Designing a minibinder against a Woesearchaeota PIN domain protein

The target is a PIN domain-containing protein from Candidatus Woesearchaeota.

Target sequence: MFSTERMHMADTNRQIFFIDTNILVYAYNKTDTRKQAVAIKLLERCWQKQAAYALSSQNLAEFFNVSIYKIRESLSIDEAEKIIKDICTFSHWSIFNYDHETVQHAIGLCKSKNTHFWDAVLAATMLETGVLHIYTENVKDFSKFDGITAVNPFE

Starting binder, the first template: MEIDFEKLTEEQKEVLKELIEEFAKGNDSEEAKKILKEYGFKGFDTPFSIFLLILDARGYFKSKR

Backbone model:
Amino acid sequence: MFSTERMHMADTNRQIFFIDTNILVYAYNKTDTRKQAVAIKLLERCWQKQAAYALSSQNLAEFFNVSIYKIRESLSIDEAEKIIKDICTFSHWSIFNYDHETVQHAIGLCKSKNTHFWDAVLAATMLETGVLHIYTENVKDFSKFDGITAVNPFE
Amino acid sequence: MEIDFEKLTEEQKEVLKELIEEFAKGNDSEEAKKILKEYGFKGFDTPFSIFLLILDARGYFKSKR
Repeated sequence: MFSTERMHMADTNRQIFFIDTNILVYAYNKTDTRKQAVAIKLLERCWQKQAAYALSSQNLAEFFNVSIYKIRESLSIDEAEKIIKDICTFSHWSIFNYDHETVQHAIGLCKSKNTHFWDAVLAATMLETGVLHIYTENVKDFSKFDGITAVNPFE
Repeated sequence: MEIDFEKLTEEQKEVLKELIEEFAKGNDSEEAKKILKEYGFKGFDTPFSIFLLILDARGYFKSKR
């Protein structure tokens, strides 16, 4: 007898997408209000359990750094910490780690595809986790990685 | 989705000021949701929407100094 209960619970969500770091950054600050509105609408789908999204430890670290140190009207450390904690504990956010083997994988991708290194680290993480779709402004670079589908939510 | 802060009652403004202080301390989004609903704020049902409201309120009250 074939059981579908586990599949039903796990497979009711459609394709899981990684969220590139700058989309999180756009949502939480007013630097670009048009992109902020688009990012908010995109992320609300996850918080309303209408979509499932992924991030890596790289995305979270980059978000913290940019939001605290790189934006004129920055978040406080406590605010950024709360955002990260809420994301990491929510059912429809999947959080992935990368390790030293991922870094070696990324070096190989960077050499063969002539891309920016941190994009290659995220791409290696995506390939290793099997989450092969991403929302990003940098479709050009992410489209170079075989097996990865990139969508720019701002176009 | 956006709040017109100029149309809030003084009680609603005081609630937001208190929540700003509590969110700066990392306090619970479920408690904030309950308080916002009690004081007539609608549509703030997720940690994300609540946090966005608090950030907007923080900006509004700073600009009124």

All structures and binding changes here are computed predictions, not measurements.

Q: What happens with tyrosine in place of the binder's Phe23, phenylalanine in place of Thr46 and methionine in place of Arg58? On the target, Phe23 rests against Lys82, Thr46 lies on Trp47, and Arg58 forms a salt bridge with Glu79.

A: Computed binding goes down sharply, and no reliable pose emerges. Methionine cannot form the salt bridge, but any of the substitutions could contribute.

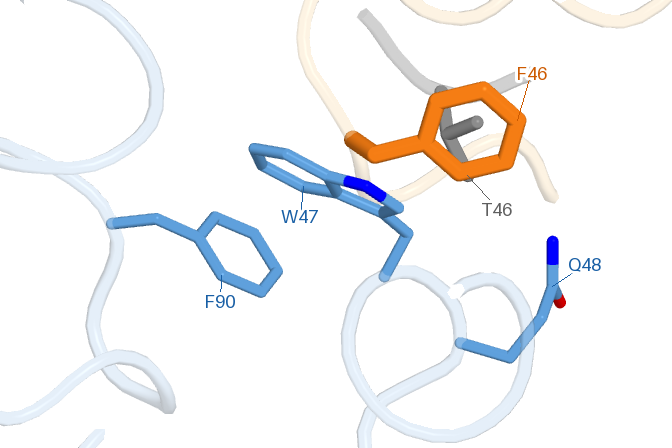
Phenylalanine in place of Thr46 near the target's Trp47, Gln48 and Phe90, with the old side chain gray, the new one orange and target residues blue. Here and below, any dashes link polar atoms that lie close in one sampled model; the text counts only contacts that most of the models share.

Q: The binder's Leu52 sits against the target's Tyr28 and Ile40, while Arg58 pairs with its Glu79. How do threonine in place of Leu52 and asparagine in place of Arg58 fare?

A: Predicted binding is greatly reduced, and the binder's placement is uncertain. Shorter, neutral polar side chains probably sacrifice both hydrophobic packing and charge pairing.

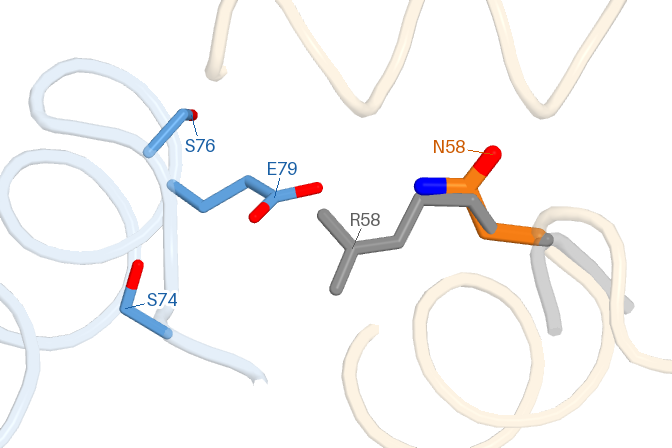
Asparagine in place of Arg58, overlaid on the template's pose, with the target's Ser74, Ser76 and Glu79.

Q: What about leucine in place of Phe48 and histidine in place of Phe51, both in the binder's third helix? Phe48 contacts the target's Ala27, Tyr28, Ile40, Leu43, Glu44 and Trp47; Phe51 contacts its Tyr28, Glu79, Lys82 and Ile83.

A: Predicted binding is greatly improved, and this becomes the template. Leu48 still meets the target's Tyr28, Ile40, Glu44 and Trp47, while His51 hydrogen-bonds to its Tyr28 and Asp86. Histidine may suit this partly polar site by combining a flat ring with hydrogen bonding, though neither substitution is tested alone.

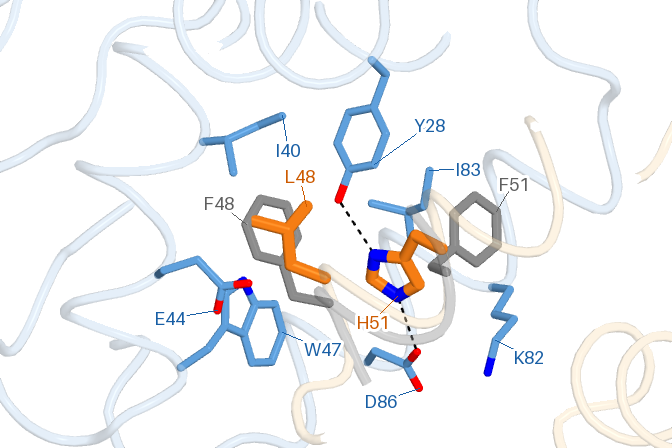
Leucine in place of Phe48 and histidine in place of Phe51, with target residues including Tyr28, Trp47 and Asp86.

Q: What follows from leucine in place of the binder's Asn27, phenylalanine in place of Leu48 and phenylalanine in place of His51? Asn27 has no steady contact, Leu48 occupies the target's Ile40 and Trp47 patch, and His51 bonds to its Tyr28 and Asp86.

A: Computed binding goes down steeply. The pose shifts, Leu27 only grazes the target's Lys82, and Phe51 cannot make histidine's hydrogen bonds, a likely part of the cost.

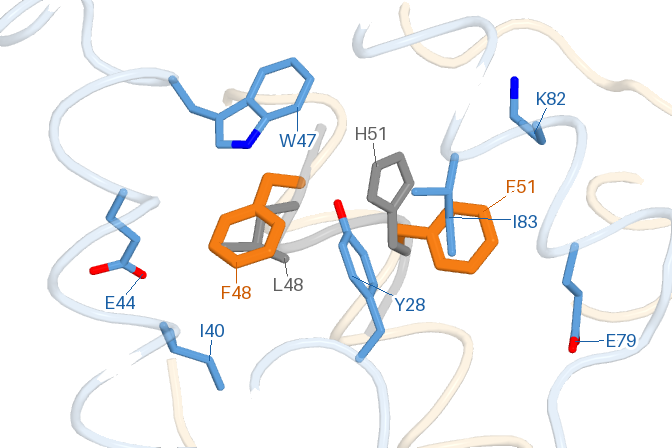
Phenylalanine in place of both Leu48 and His51, with target residues including Tyr28, Trp47 and Ile83.

Q: The binder's Pro47 and Leu48 touch the target's Trp47, and His51 links its Tyr28 and Asp86. What do leucine in place of Pro47, tyrosine in place of Leu48 and valine in place of His51 do?

A: Predicted binding is much reduced, with no dependable pose. Valine has no side-chain hydrogen bonds to offer, and tyrosine may fit the hydrophobic patch poorly.

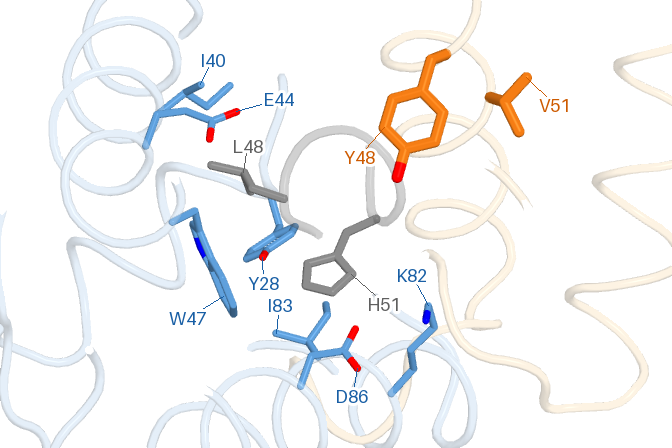
Valine in place of His51 and tyrosine in place of Leu48, overlaid on the template's pose near the target's Tyr28, Trp47 and Asp86.

Q: What is the effect of lysine in place of Glu38, a residue in the binder's second helix with no steady target contact?

A: Computed binding goes up, and the variant becomes the template. Lys38 makes no steady contact either. Elsewhere, the binder's Phe23 settles against the target's Glu79 and Lys82, while the binder's Asp28 loses both a salt bridge to Lys82 and an unfavorable approach to the target's Asp86. Any effect seems indirect.

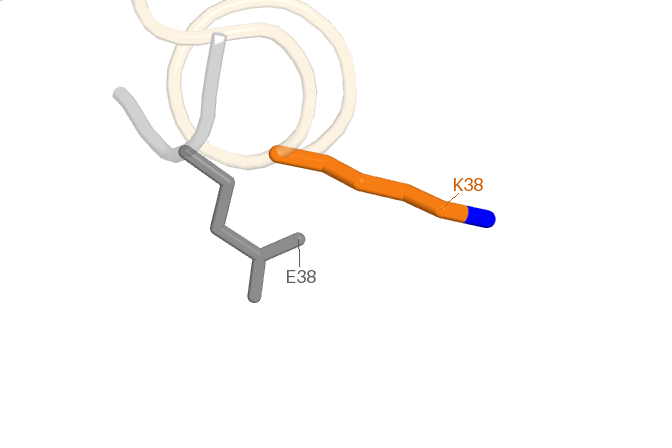
Lysine in place of Glu38, with no target residue close enough to draw.

Q: How do asparagine in place of the binder's Leu48, isoleucine in place of His51 and tryptophan in place of Leu52 fare? All the old residues touch the target's Tyr28, and the leucines also cover its Ile40.

A: Predicted binding is heavily reduced, and no trustworthy pose is found. Added polarity at 48, lost hydrogen bonding at 51 and bulk at 52 are all plausible causes.

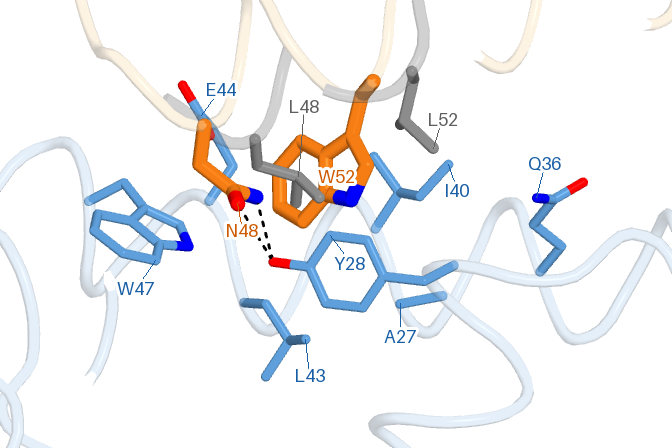
Asparagine in place of Leu48 and tryptophan in place of Leu52, with target residues including Tyr28, Ile40 and Trp47.

Q: Ala24, in the binder's first helix, just brushes the target's Asp78. What does leucine in place of Ala24 do?

A: Computed binding goes down. Leu24 reaches the target's Asp78 and Glu79, but the binder's Phe23 loses its packing on Glu79 and Lys82. A greasy side chain against acidic groups is probably a poor trade.

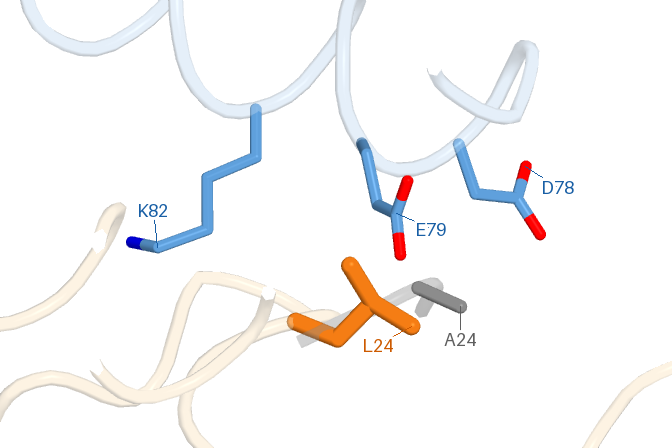
Leucine in place of Ala24, with the target's Asp78, Glu79 and Lys82.

Q: What about tyrosine in place of the binder's Asp28, which grazes the target's Lys82, and asparagine in place of Arg58, which pairs with the target's Glu79?

A: Predicted binding is reduced by a wide margin. Tyr28 of the binder lies against the target's Lys82 and Asp86, but hydrogen bonds from the binder's Asn27 and Ser29 to those residues disappear. Asn58 offers Glu79 only a hydrogen bond, probably a weak stand-in for the salt bridge.

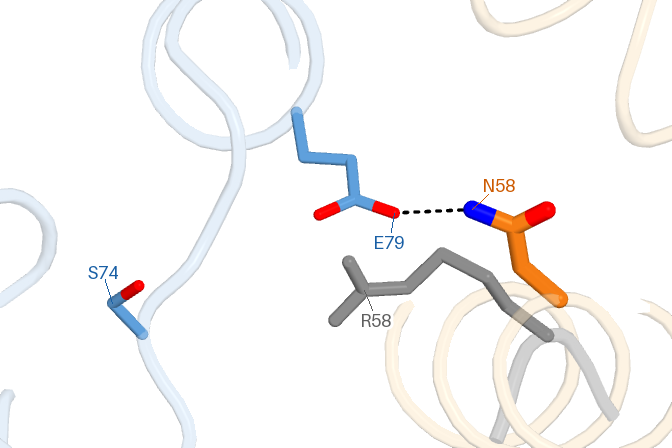
Asparagine in place of Arg58, with the target's Ser74 and Glu79.

Q: The binder's Ala24 skims the target's Asp78, while Leu48 and Leu52 cover its Tyr28 and Ile40. What comes of lysine in place of Ala24, histidine in place of Leu48 and tyrosine in place of Leu52?

A: Computed binding goes far down, leaving the pose uncertain. Rigid rings with polar groups may fit this surface less well than leucines do.

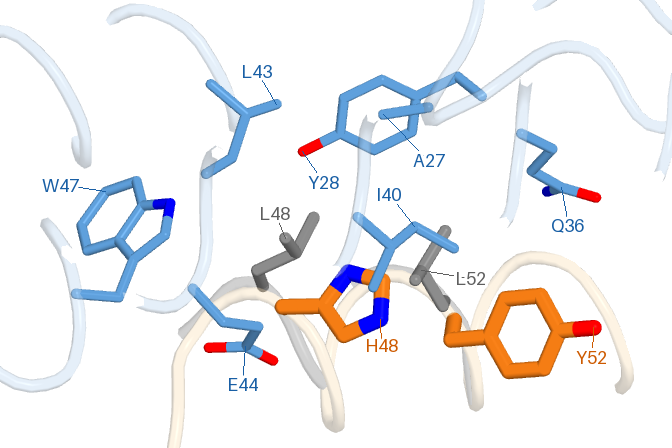
Histidine in place of Leu48 and tyrosine in place of Leu52, overlaid on the template's pose near the target's Tyr28, Ile40 and Trp47.

Q: What happens with tryptophan in place of the binder's Phe23 and lysine in place of Arg58? Both old residues lie against the target's Glu79, and Phe23 also meets its Lys82.

A: Predicted binding is reduced. Trp23 additionally reaches the target's Ile83, and Lys58 keeps the salt bridge but loses the packing on Glu79. Arginine's broad tip may matter as well as its charge, or tryptophan may be too large.

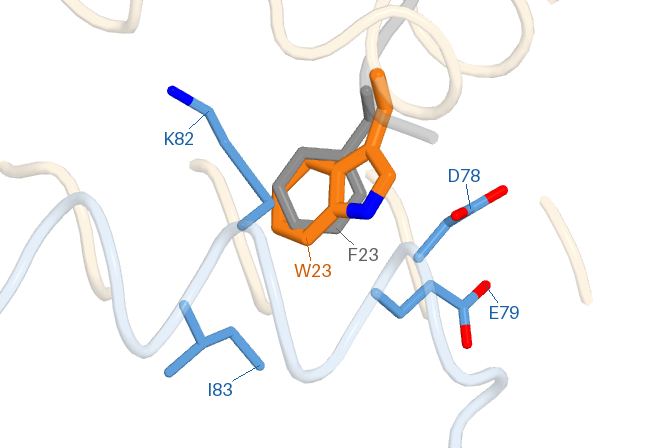
Tryptophan in place of Phe23, with the target's Asp78, Glu79, Lys82 and Ile83.

Q: What does valine in place of Ile3 do, in a binder loop without steady target contact?

A: Predicted binding is essentially unchanged, and the template stays. Val3 also makes no steady contact, so trimming this side chain probably matters little.

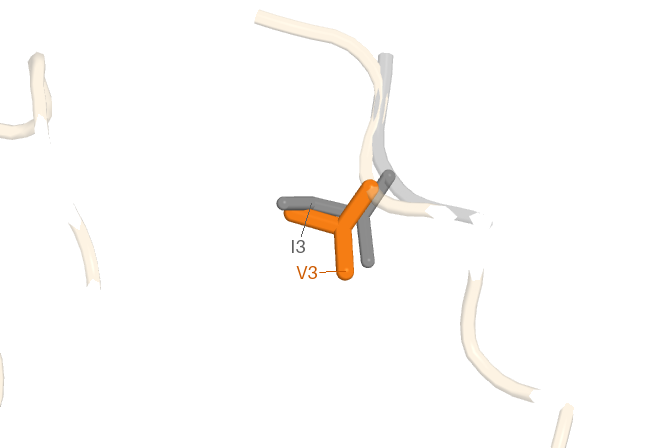
Valine in place of Ile3, with no target residue near enough to show.

Q: The binder's Thr46 hydrogen-bonds to the target's Glu44, and His51 to its Tyr28 and Asp86. How do histidine in place of Thr46 and asparagine in place of His51 fare?

A: Computed binding goes down markedly. His46 touches the target's Glu44 and Trp47 without the hydrogen bond. Asn51 keeps only the bond to its Asp86, suggesting that polarity alone cannot replace the ring.

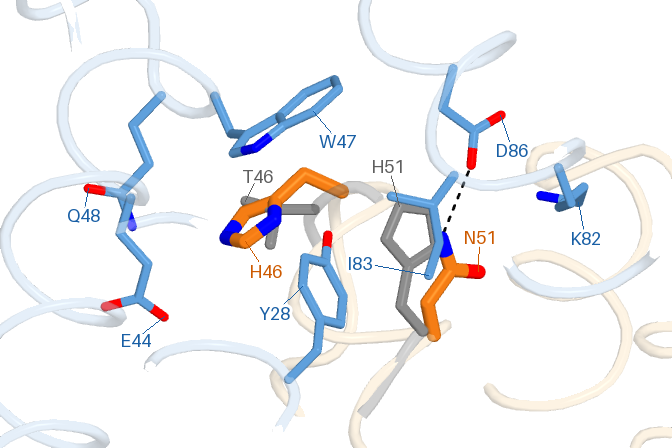
Asparagine in place of His51 and histidine in place of Thr46, with target residues including Tyr28, Glu44 and Asp86.

Q: What about tyrosine in place of the binder's Phe23, which rests on the target's Glu79 and Lys82, and phenylalanine in place of Leu48, which occupies the target's Ile40 and Trp47 patch?

A: Predicted binding is reduced. Tyr23 bonds to the target's Asp86 but leaves Glu79. Phe48 additionally touches the target's Ala27, while the binder's Thr46 loses hold of the target's Glu44. The larger ring at 48 may displace that neighbor.

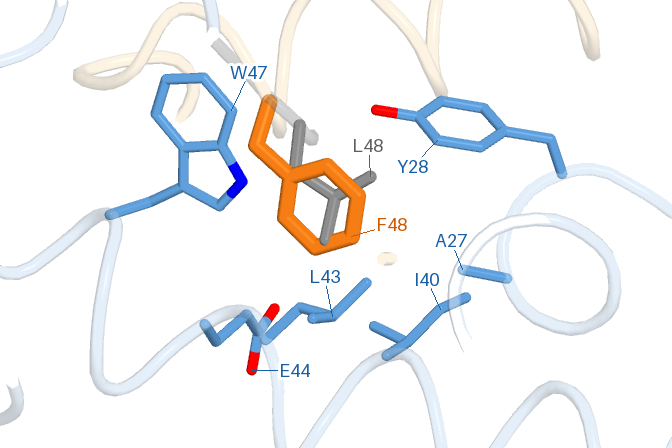
Phenylalanine in place of Leu48, with target residues including Ala27, Ile40, Glu44 and Trp47.

Q: What follows from methionine in place of the binder's Asn27, aspartate in place of Glu31 and valine in place of Ile54? Only Asn27 steadily engages the target, through a backbone hydrogen bond to Lys82.

A: Computed binding goes up, making this the template. Met27 keeps the backbone bond, and Asp31 and Val54 make no steady contact. The contacts do not explain the gain.

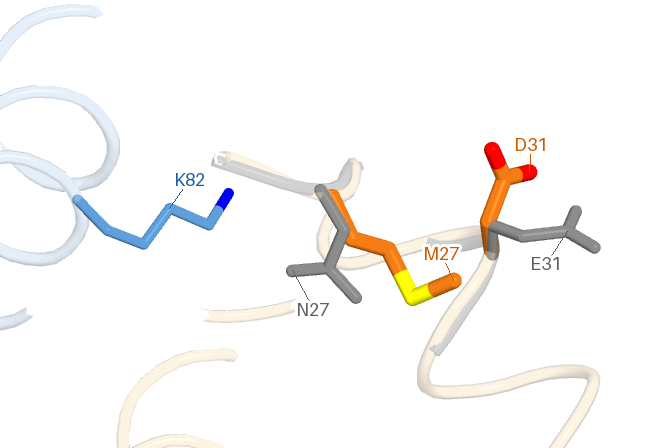
Methionine in place of Asn27 and aspartate in place of Glu31, with the target's Lys82.

Q: The binder's Phe23 lies on the target's Glu79 and Lys82, and Leu48 on its hydrophobic patch beside Glu44. What do glutamate in place of Phe23 and glutamate in place of Leu48 do?

A: Predicted binding is strongly reduced. Glu23 hardly reaches the target's Lys82. Glu48 bonds to the backbone of the target's Glu44 but brings like charges together, and burying its charge is probably costly.

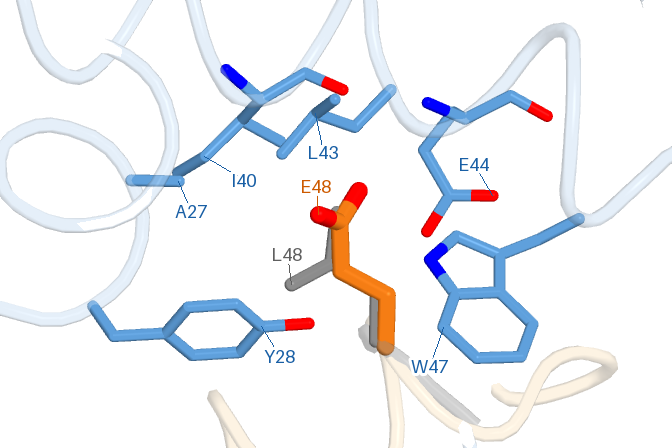
Glutamate in place of Leu48, with target residues including Ile40, Glu44 and Trp47.

The best design carries Met27, Asp31, Lys38, Leu48, His51 and Val54, and its predicted binding is greatly improved over the start.

Final sequence: MEIDFEKLTEEQKEVLKELIEEFAKGMDSEDAKKILKKYGFKGFDTPLSIHLLVLDARGYFKSKR

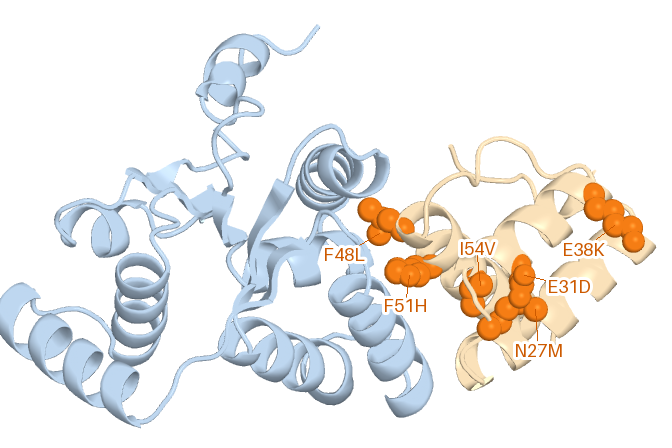
The final complex, with the target pale blue, the binder pale orange and side chains that differ from the start as orange spheres.

The predictions favor an interface carried mainly by the binder's third helix. Leucines at 48 and 52 cover the target's Tyr28 and Ile40, Leu55 reaches its Leu75, and Pro47 rests on its Trp47. Histidine at 51 supplies both ring packing and hydrogen bonds to the target's Tyr28 and Asp86. Around this core, the binder's Arg58 and Asp56 pair with the target's Glu79 and Lys30, respectively, Thr46 bonds to its Glu44, and Phe23 lies across its Glu79 and Lys82.

The predictions disfavor polar, charged or aromatic side chains at binder positions 48 and 52, leucine at 24, and replacing Phe23, Thr46, His51 or Arg58. Most of these lessons come from combined substitutions, so the contribution of each position remains an inference.